# Reading a nanobody interface with YabP, swap by swap

The target, sporulation protein YabP: MEFEHKMEGQTQIVTLKNRKNLEITGIKKIESLNSEEFFIHTNLGDMLVRGEQLEMQHLDIEKGILWINGLVYSIEYVESLKKNKNKSSFMGKLFK

The starting nanobody: EVQLVESGGGLVQAGGSLRLSCVASGITEPLYMSAWYRQPPGNERDWVATIVGDVTTYADSVKGRFTVSRDNAKNTLYLQMNSLEPEDTATYYCWDNDNKIWGQGTLVTVSS

The site covers two stretches of YabP, Lys28 to Leu33 and Met56 to Glu62, all in strands except the loop residues Ile61 and Glu62. The nanobody meets it with all three CDR loops and part of its framework. Numbering runs sequentially along each chain and follows no antibody scheme.

Every swap is in the binder, and each trial is compared with the parent, the best design so far. All structures and outcomes are computer predictions, with no lab measurement behind them.

## Trial 1: Asp98→Ser

Problem: Would Asp98→Ser be expected to raise or lower binding?

Solution: Lower it, most likely. Asp98, in CDR3, only grazes the target's Lys29, and serine makes no lasting contact. Even a loose attraction between opposite charges may be worth keeping.

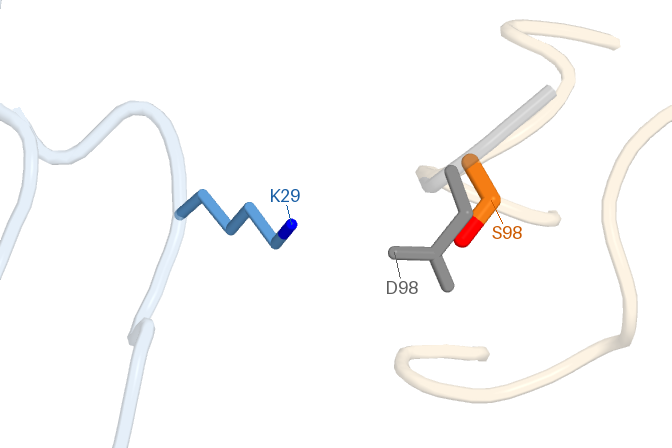
Asp98→Ser beside the target's Lys29, with the old side chain gray, the new one orange and target residues blue. Each close-up shows one of several predicted models, with close polar atoms joined by dashes; the text follows the consensus of the predictions, so the two can differ.

## Trial 2: Val52→Thr and Lys100→Asn

Problem: What happens to predicted binding with Val52→Thr and Lys100→Asn?

Solution: It gets much weaker, and the model cannot place the binder reliably. Val52, in CDR2, rests on the target's Ile30, Leu33 and Met56, while Lys100 just brushes the target's Lys28. A hydroxyl on that hydrophobic patch is the likelier problem, though neither swap is tested alone.

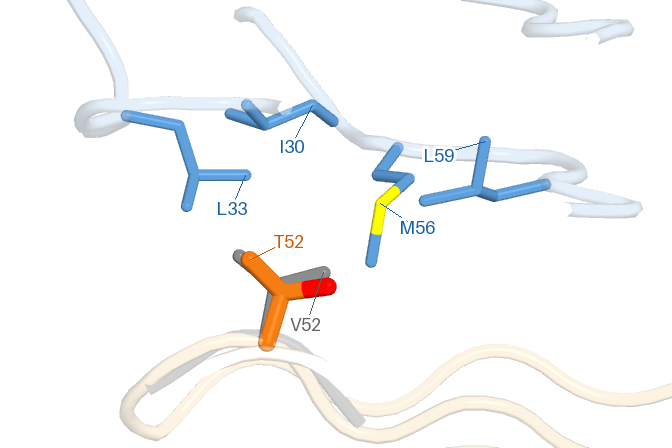
Val52→Thr laid onto the parent's pose, with the target's Ile30, Leu33, Met56 and Leu59.

## Trial 3: Thr57→Glu and Asn97→Tyr

Problem: Is the variant with Thr57→Glu and Asn97→Tyr predicted to outperform the parent?

Solution: No, it underperforms badly, with no trustworthy pose. Thr57 hydrogen-bonds to the target's backbone from Met56 to His58, and Asn97 does so at the target's Lys28. Either larger replacement could crowd these close approaches.

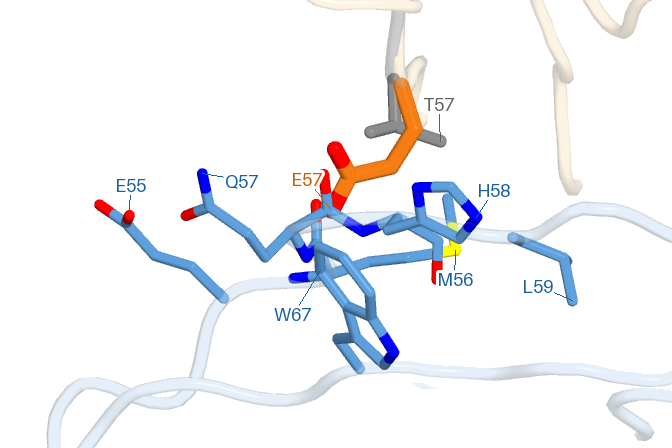
Thr57→Glu laid onto the parent's pose, near the target's Met56 to Leu59.

## Trial 4: Met33→Glu and Thr57→Ala

Problem: Do Met33→Glu and Thr57→Ala strengthen the modelled hold on the target?

Solution: Yes, and this variant becomes the parent. In CDR1, Glu33 keeps methionine's packing on the target's Lys29, Ile30 and Ile61, gives up Leu59, and adds a hydrogen bond to the Ile30 backbone. Ala57 loses threonine's hydrogen bonds and touches only the target's Met56, while the binder's Ala35 eases off Ile61. An acid beside lysine makes chemical sense, but the credit belongs to the pair.

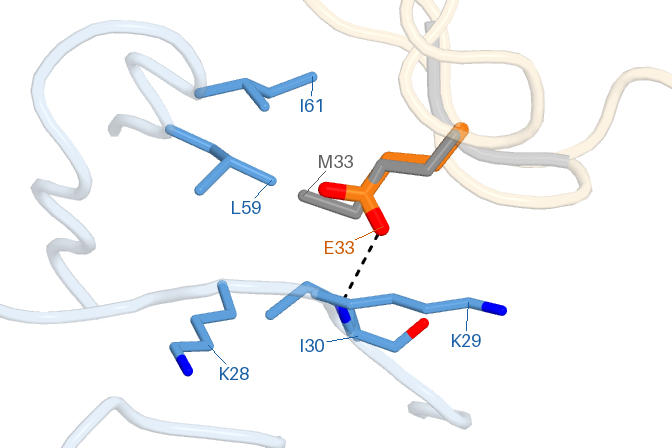
Met33→Glu among the target's Lys28, Lys29, Ile30, Leu59 and Ile61.

## Trial 5: Val55→Ala

Problem: Is the Val55→Ala variant expected to bind less or more avidly than the parent?

Solution: More avidly, so it is carried forward. The smaller CDR2 side chain stays on the target's Leu33 but leaves Met56, and the binder's Asp98 gains a salt bridge to the target's Lys29. Trimming here may let the whole nanobody settle differently.

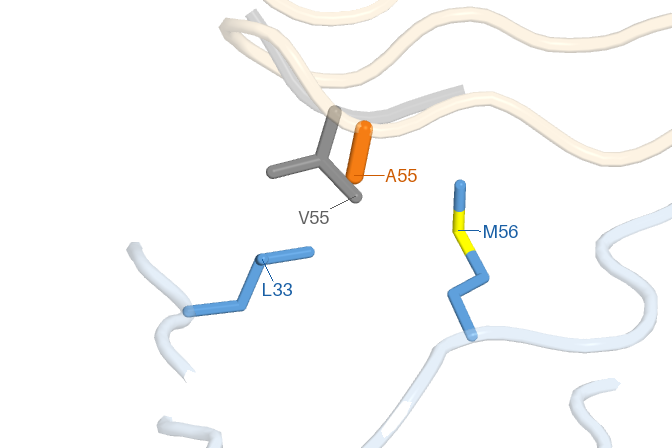
Val55→Ala beside the target's Leu33 and Met56.

## Trial 6: Glu33→Leu

Problem: Is the Glu33→Leu variant a poorer predicted binder than the parent?

Solution: No, about equivalent, and the parent stays. Leucine packs on the target's Ile30, Leu59 and Ile61 but gives up Lys29 and the backbone hydrogen bond. The binder also loses Asp98's salt bridge and the contacts of Thr50 and Trp95 with the target's Ile61. Leucine's hydrophobic fit may offset those losses.

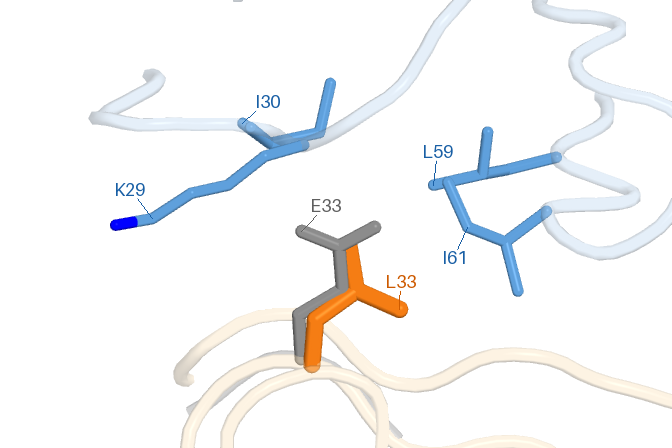
Glu33→Leu among the target's Lys29, Ile30, Leu59 and Ile61.

## Trial 7: Glu33→Leu and Ala35→Phe

Problem: Should we expect Glu33→Leu with Ala35→Phe to raise or lower binding?

Solution: Lower it sharply, and no reliable pose emerges. Since Leu33 alone is tolerated, suspicion falls on Phe35, by itself or in combination. Ala35 sits just at the edge of the target's Ile61, where a ring probably lacks room.

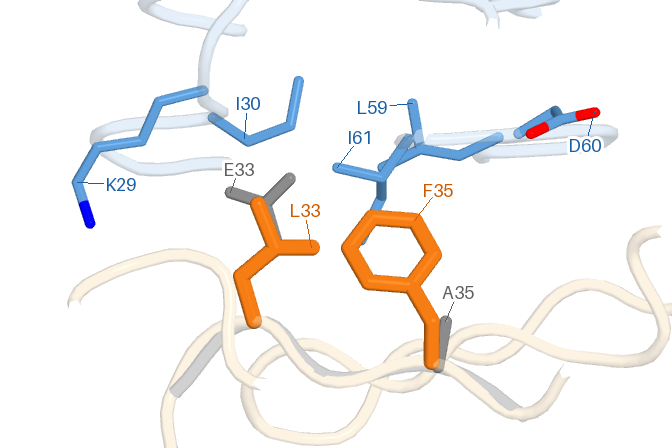
Glu33→Leu and Ala35→Phe laid onto the parent's pose, with the target's Lys29, Ile30 and Leu59 to Ile61.

## Trial 8: Glu33→Gln

Problem: What happens to computed binding if we go with Glu33→Gln?

Solution: It gets weaker. Glutamine keeps the hydrogen bond to the target's Ile30 backbone but stops packing on that residue, and the binder's Asp98 loses its salt bridge. It may suffer from having neither glutamate's charge nor leucine's hydrophobicity.

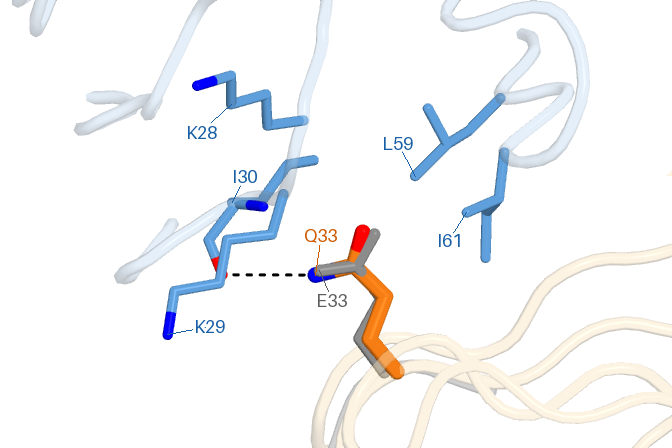
Glu33→Gln among the target's Lys28, Lys29, Ile30, Leu59 and Ile61.

## Trial 9: Glu33→Asp and Lys100→Ser

Problem: Does the variant with Glu33→Asp and Lys100→Ser outperform the parent in the model?

Solution: No, it falls far behind. Aspartate, one carbon shorter, scarcely reaches the target's Lys29 and Ile30, and the binder's Thr50 and Trp95 come off Ile61. Charge without reach seems insufficient, although Ser100, which loses a faint contact with the target's Lys28, may share the blame.

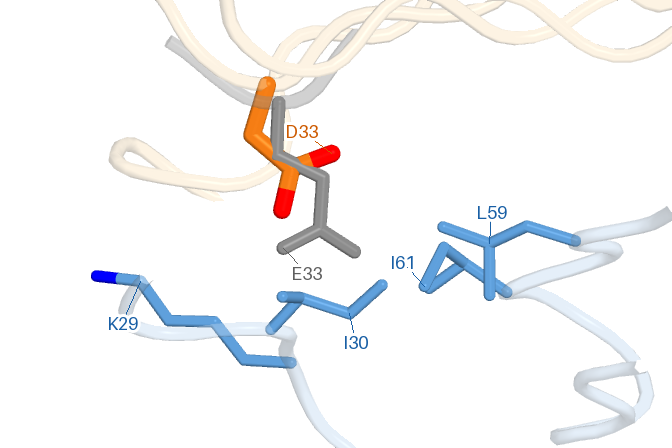
Glu33→Asp with the target's Lys29, Ile30, Leu59 and Ile61.

## Trial 10: Trp95→Met

Problem: Is Trp95→Met predicted to strengthen the binder's hold?

Solution: Yes, giving a new parent. Both CDR3 side chains pack on the target's Ile61, but with methionine in place, the binder's Glu33 gains a salt bridge to the target's Lys29 and packs on Leu59. A slimmer, flexible residue may give its neighbor room to fit.

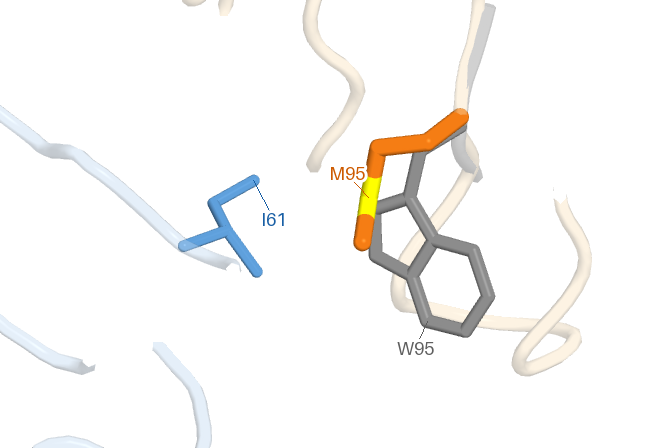
Trp95→Met against the target's Ile61.

## Trial 11: Thr50→Tyr and Ala57→Val

Problem: With Thr50→Tyr and Ala57→Val, is the binder expected to bind less or more avidly?

Solution: Far less avidly. Val57 touches the same target residues that alanine now does, Met56 to His58. Tyr50 adds packing on the target's Asp60 and shifts a backbone hydrogen bond from Leu59 to Ile61. Meanwhile, the binder's Tyr37 loses its Asp60 packing and its bond to the Ile61 backbone, and Glu33 leaves Leu59. The added bulk seems to displace useful neighbors.

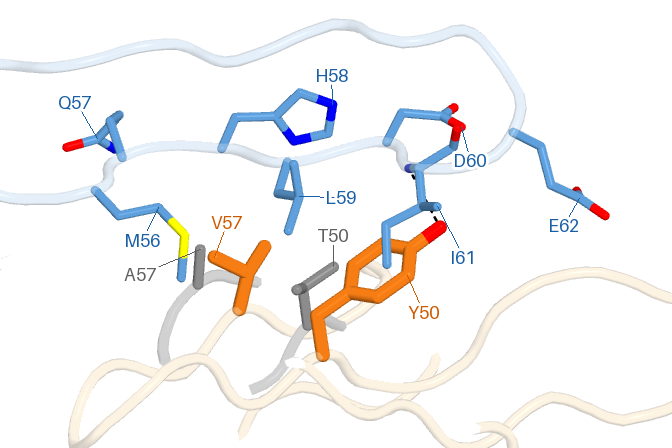
Thr50→Tyr and Ala57→Val along the target's Met56 to Glu62.

## Trial 12: Glu33→His

Problem: Does Glu33→His make a poorer binder in the prediction?

Solution: Yes, far poorer. Histidine keeps the target's Leu59 and Ile61 but loses Lys29 and Ile30 entirely. Both salt bridges to Lys29 vanish, as do contacts from the binder's Thr50 and Ala57. A rigid polar ring appears unable to span this spot.

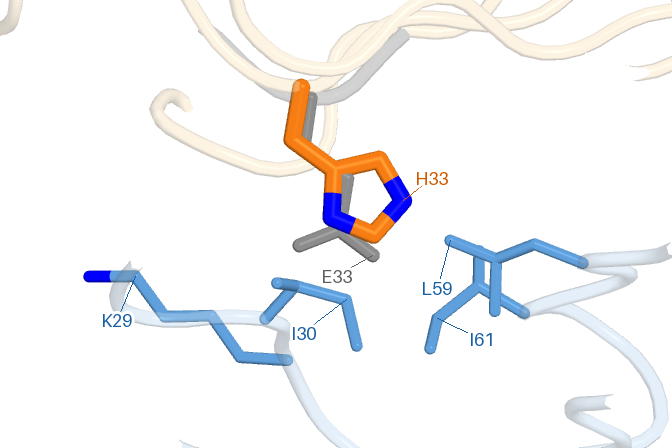
Glu33→His with the target's Lys29, Ile30, Leu59 and Ile61.

## Trial 13: Ser34→Asp

Problem: Would Ser34→Asp be expected to raise or lower binding?

Solution: Neither; it likely changes little, and the parent stays. Both residues only skim the target's Ile61, so the new charge probably has little to act on.

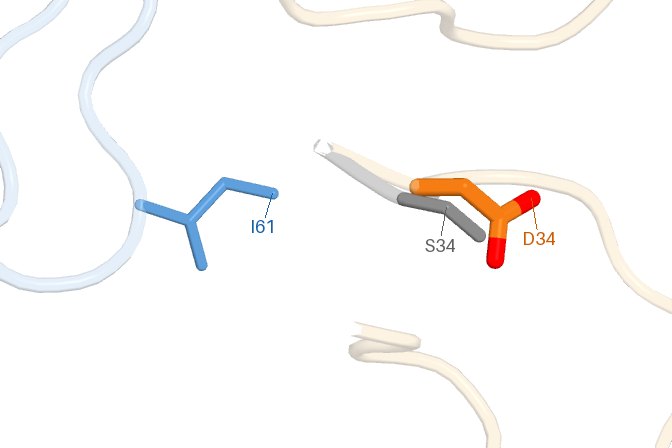
Ser34→Asp near the target's Ile61.

## Trial 14: Val52→Ser and Ala57→Leu

Problem: What happens to modelled binding with Val52→Ser and Ala57→Leu?

Solution: It drops steeply, leaving no dependable pose. Serine takes hydrophobic surface away from the target's Ile30, Leu33 and Met56, while leucine adds bulk against its Met56 to His58. Either could be responsible.

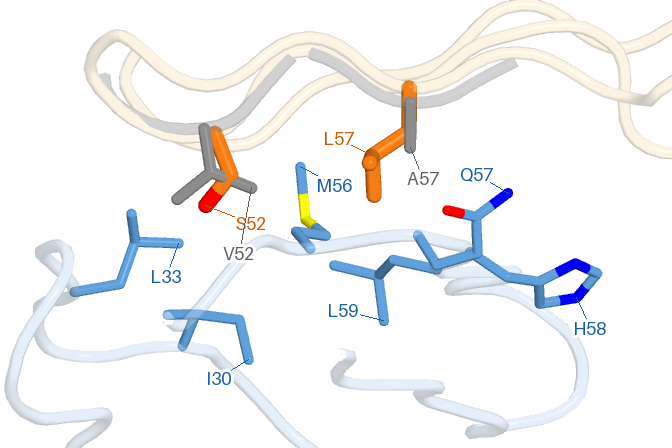
Val52→Ser and Ala57→Leu laid onto the parent's pose, with the target's Ile30, Leu33 and Met56 to Leu59.

## Trial 15: Tyr32→Glu

Problem: Is the Tyr32→Glu variant predicted to outperform the parent?

Solution: No, they perform alike, so the parent stays. Tyr32 in CDR1, originally hydrogen-bonded to the target's Glu31 backbone, now only brushes the stretch from Lys29 to Leu33. Glutamate finds no stable contact, and the binder's Glu33 loses its salt bridge at no evident cost.

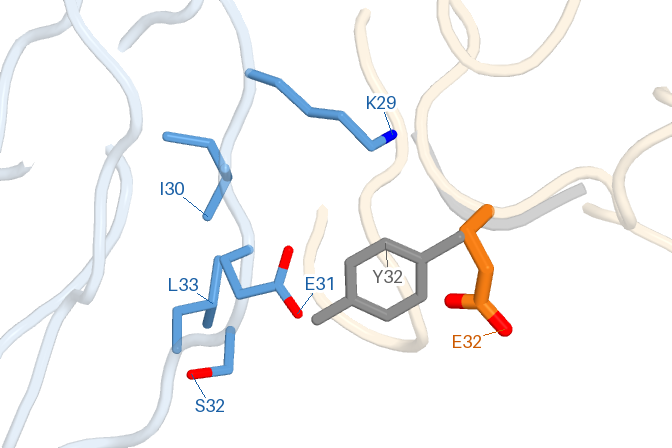
Tyr32→Glu beside the target's Lys29 to Leu33.

## Trial 16: Tyr32→Ile and Val52→Ile

Problem: Do Tyr32→Ile and Val52→Ile strengthen the computed hold?

Solution: No, it weakens. Ile32 makes no lasting contact. Ile52 keeps valine's partners and adds the target's Leu59, which the binder's Glu33 loses. The two may compete for space, though the swap at 52 is not isolated.

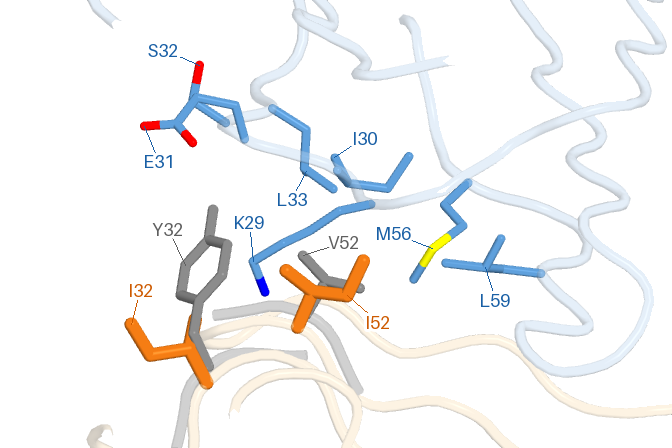
Tyr32→Ile and Val52→Ile with the target's Lys29 to Leu33, Met56 and Leu59.

## Trial 17: Tyr32→Trp

Problem: Is the Tyr32→Trp variant expected to bind less or more avidly?

Solution: About equally, and the swap is not kept. The larger ring packs on the target's Ile30, Glu31 and Ser32, but extra contact here seems to buy nothing.

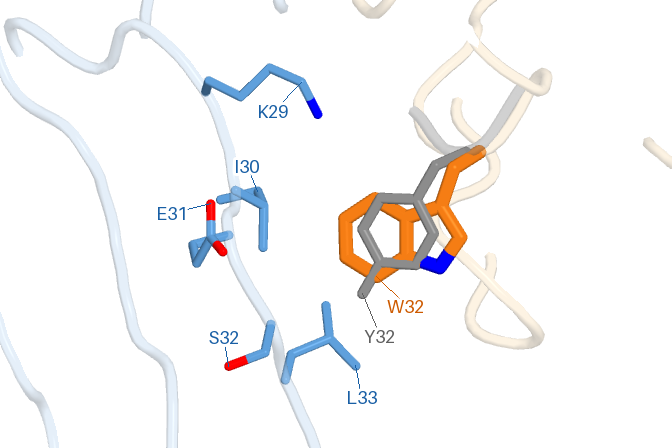
Tyr32→Trp beside the target's Lys29 to Leu33.

## Trial 18: Tyr32→Met

Problem: Is the Tyr32→Met variant a poorer predicted binder?

Solution: No, an equivalent one, and the parent stays. Methionine does not settle on the target, and the binder's Glu33 again loses its salt bridge, suggesting that this bridge alone is not decisive.

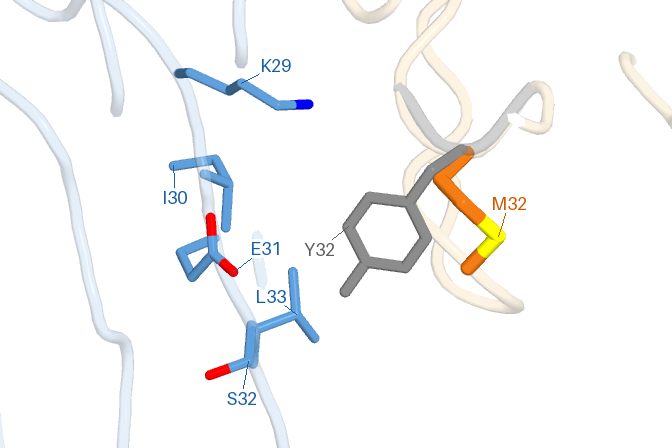
Tyr32→Met beside the target's Lys29 to Leu33.

## What YabP wants from a binder

The best design comes from trial 10 and carries Met33→Glu, Val55→Ala, Thr57→Ala and Trp95→Met. It is predicted to bind far better than the start, with a confidently modelled interface.

Its sequence: EVQLVESGGGLVQAGGSLRLSCVASGITEPLYESAWYRQPPGNERDWVATIVGDATAYADSVKGRFTVSRDNAKNTLYLQMNSLEPEDTATYYCMDNDNKIWGQGTLVTVSS

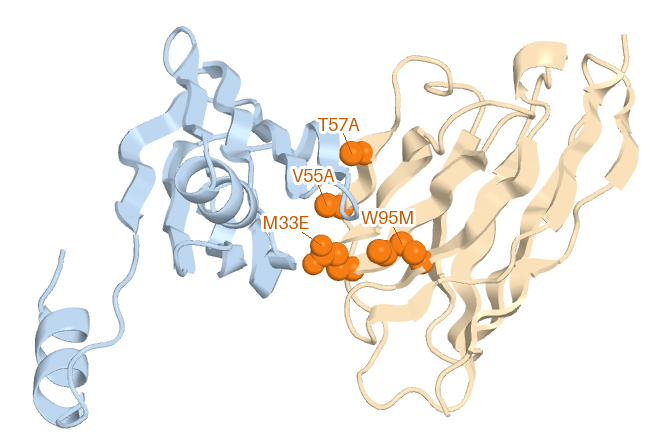
The final complex, with the target pale blue, the binder pale orange and side chains that differ from the start as orange spheres.

The predictions favor a side chain at binder position 33 that packs on the target's Ile30 and Ile61. Glutamate does this while reaching Lys29, and leucine matches it in the one parent tested. The binder's Asp98 supplies another acid for that lysine.

Around the target's hydrophobic residues, the predictions favor modest size: valine at 52, alanine at 55 and methionine over tryptophan at 95. The binder's Thr50 and Asn97 add hydrogen bonds to the target's backbone. Framework residues Tyr37, Arg45, Trp47 and Trp102, never swapped, hold the target's His58 to Glu62, with Arg45 pairing with Glu62. Binder positions 32 and 34 look tolerant.

Avoid glutamine or histidine at 33 and serine at 98. On the weaker evidence of paired swaps, the predictions also disfavor aspartate at 33, polar or larger residues at 52, and added bulk at 35, 50, 57 and 97.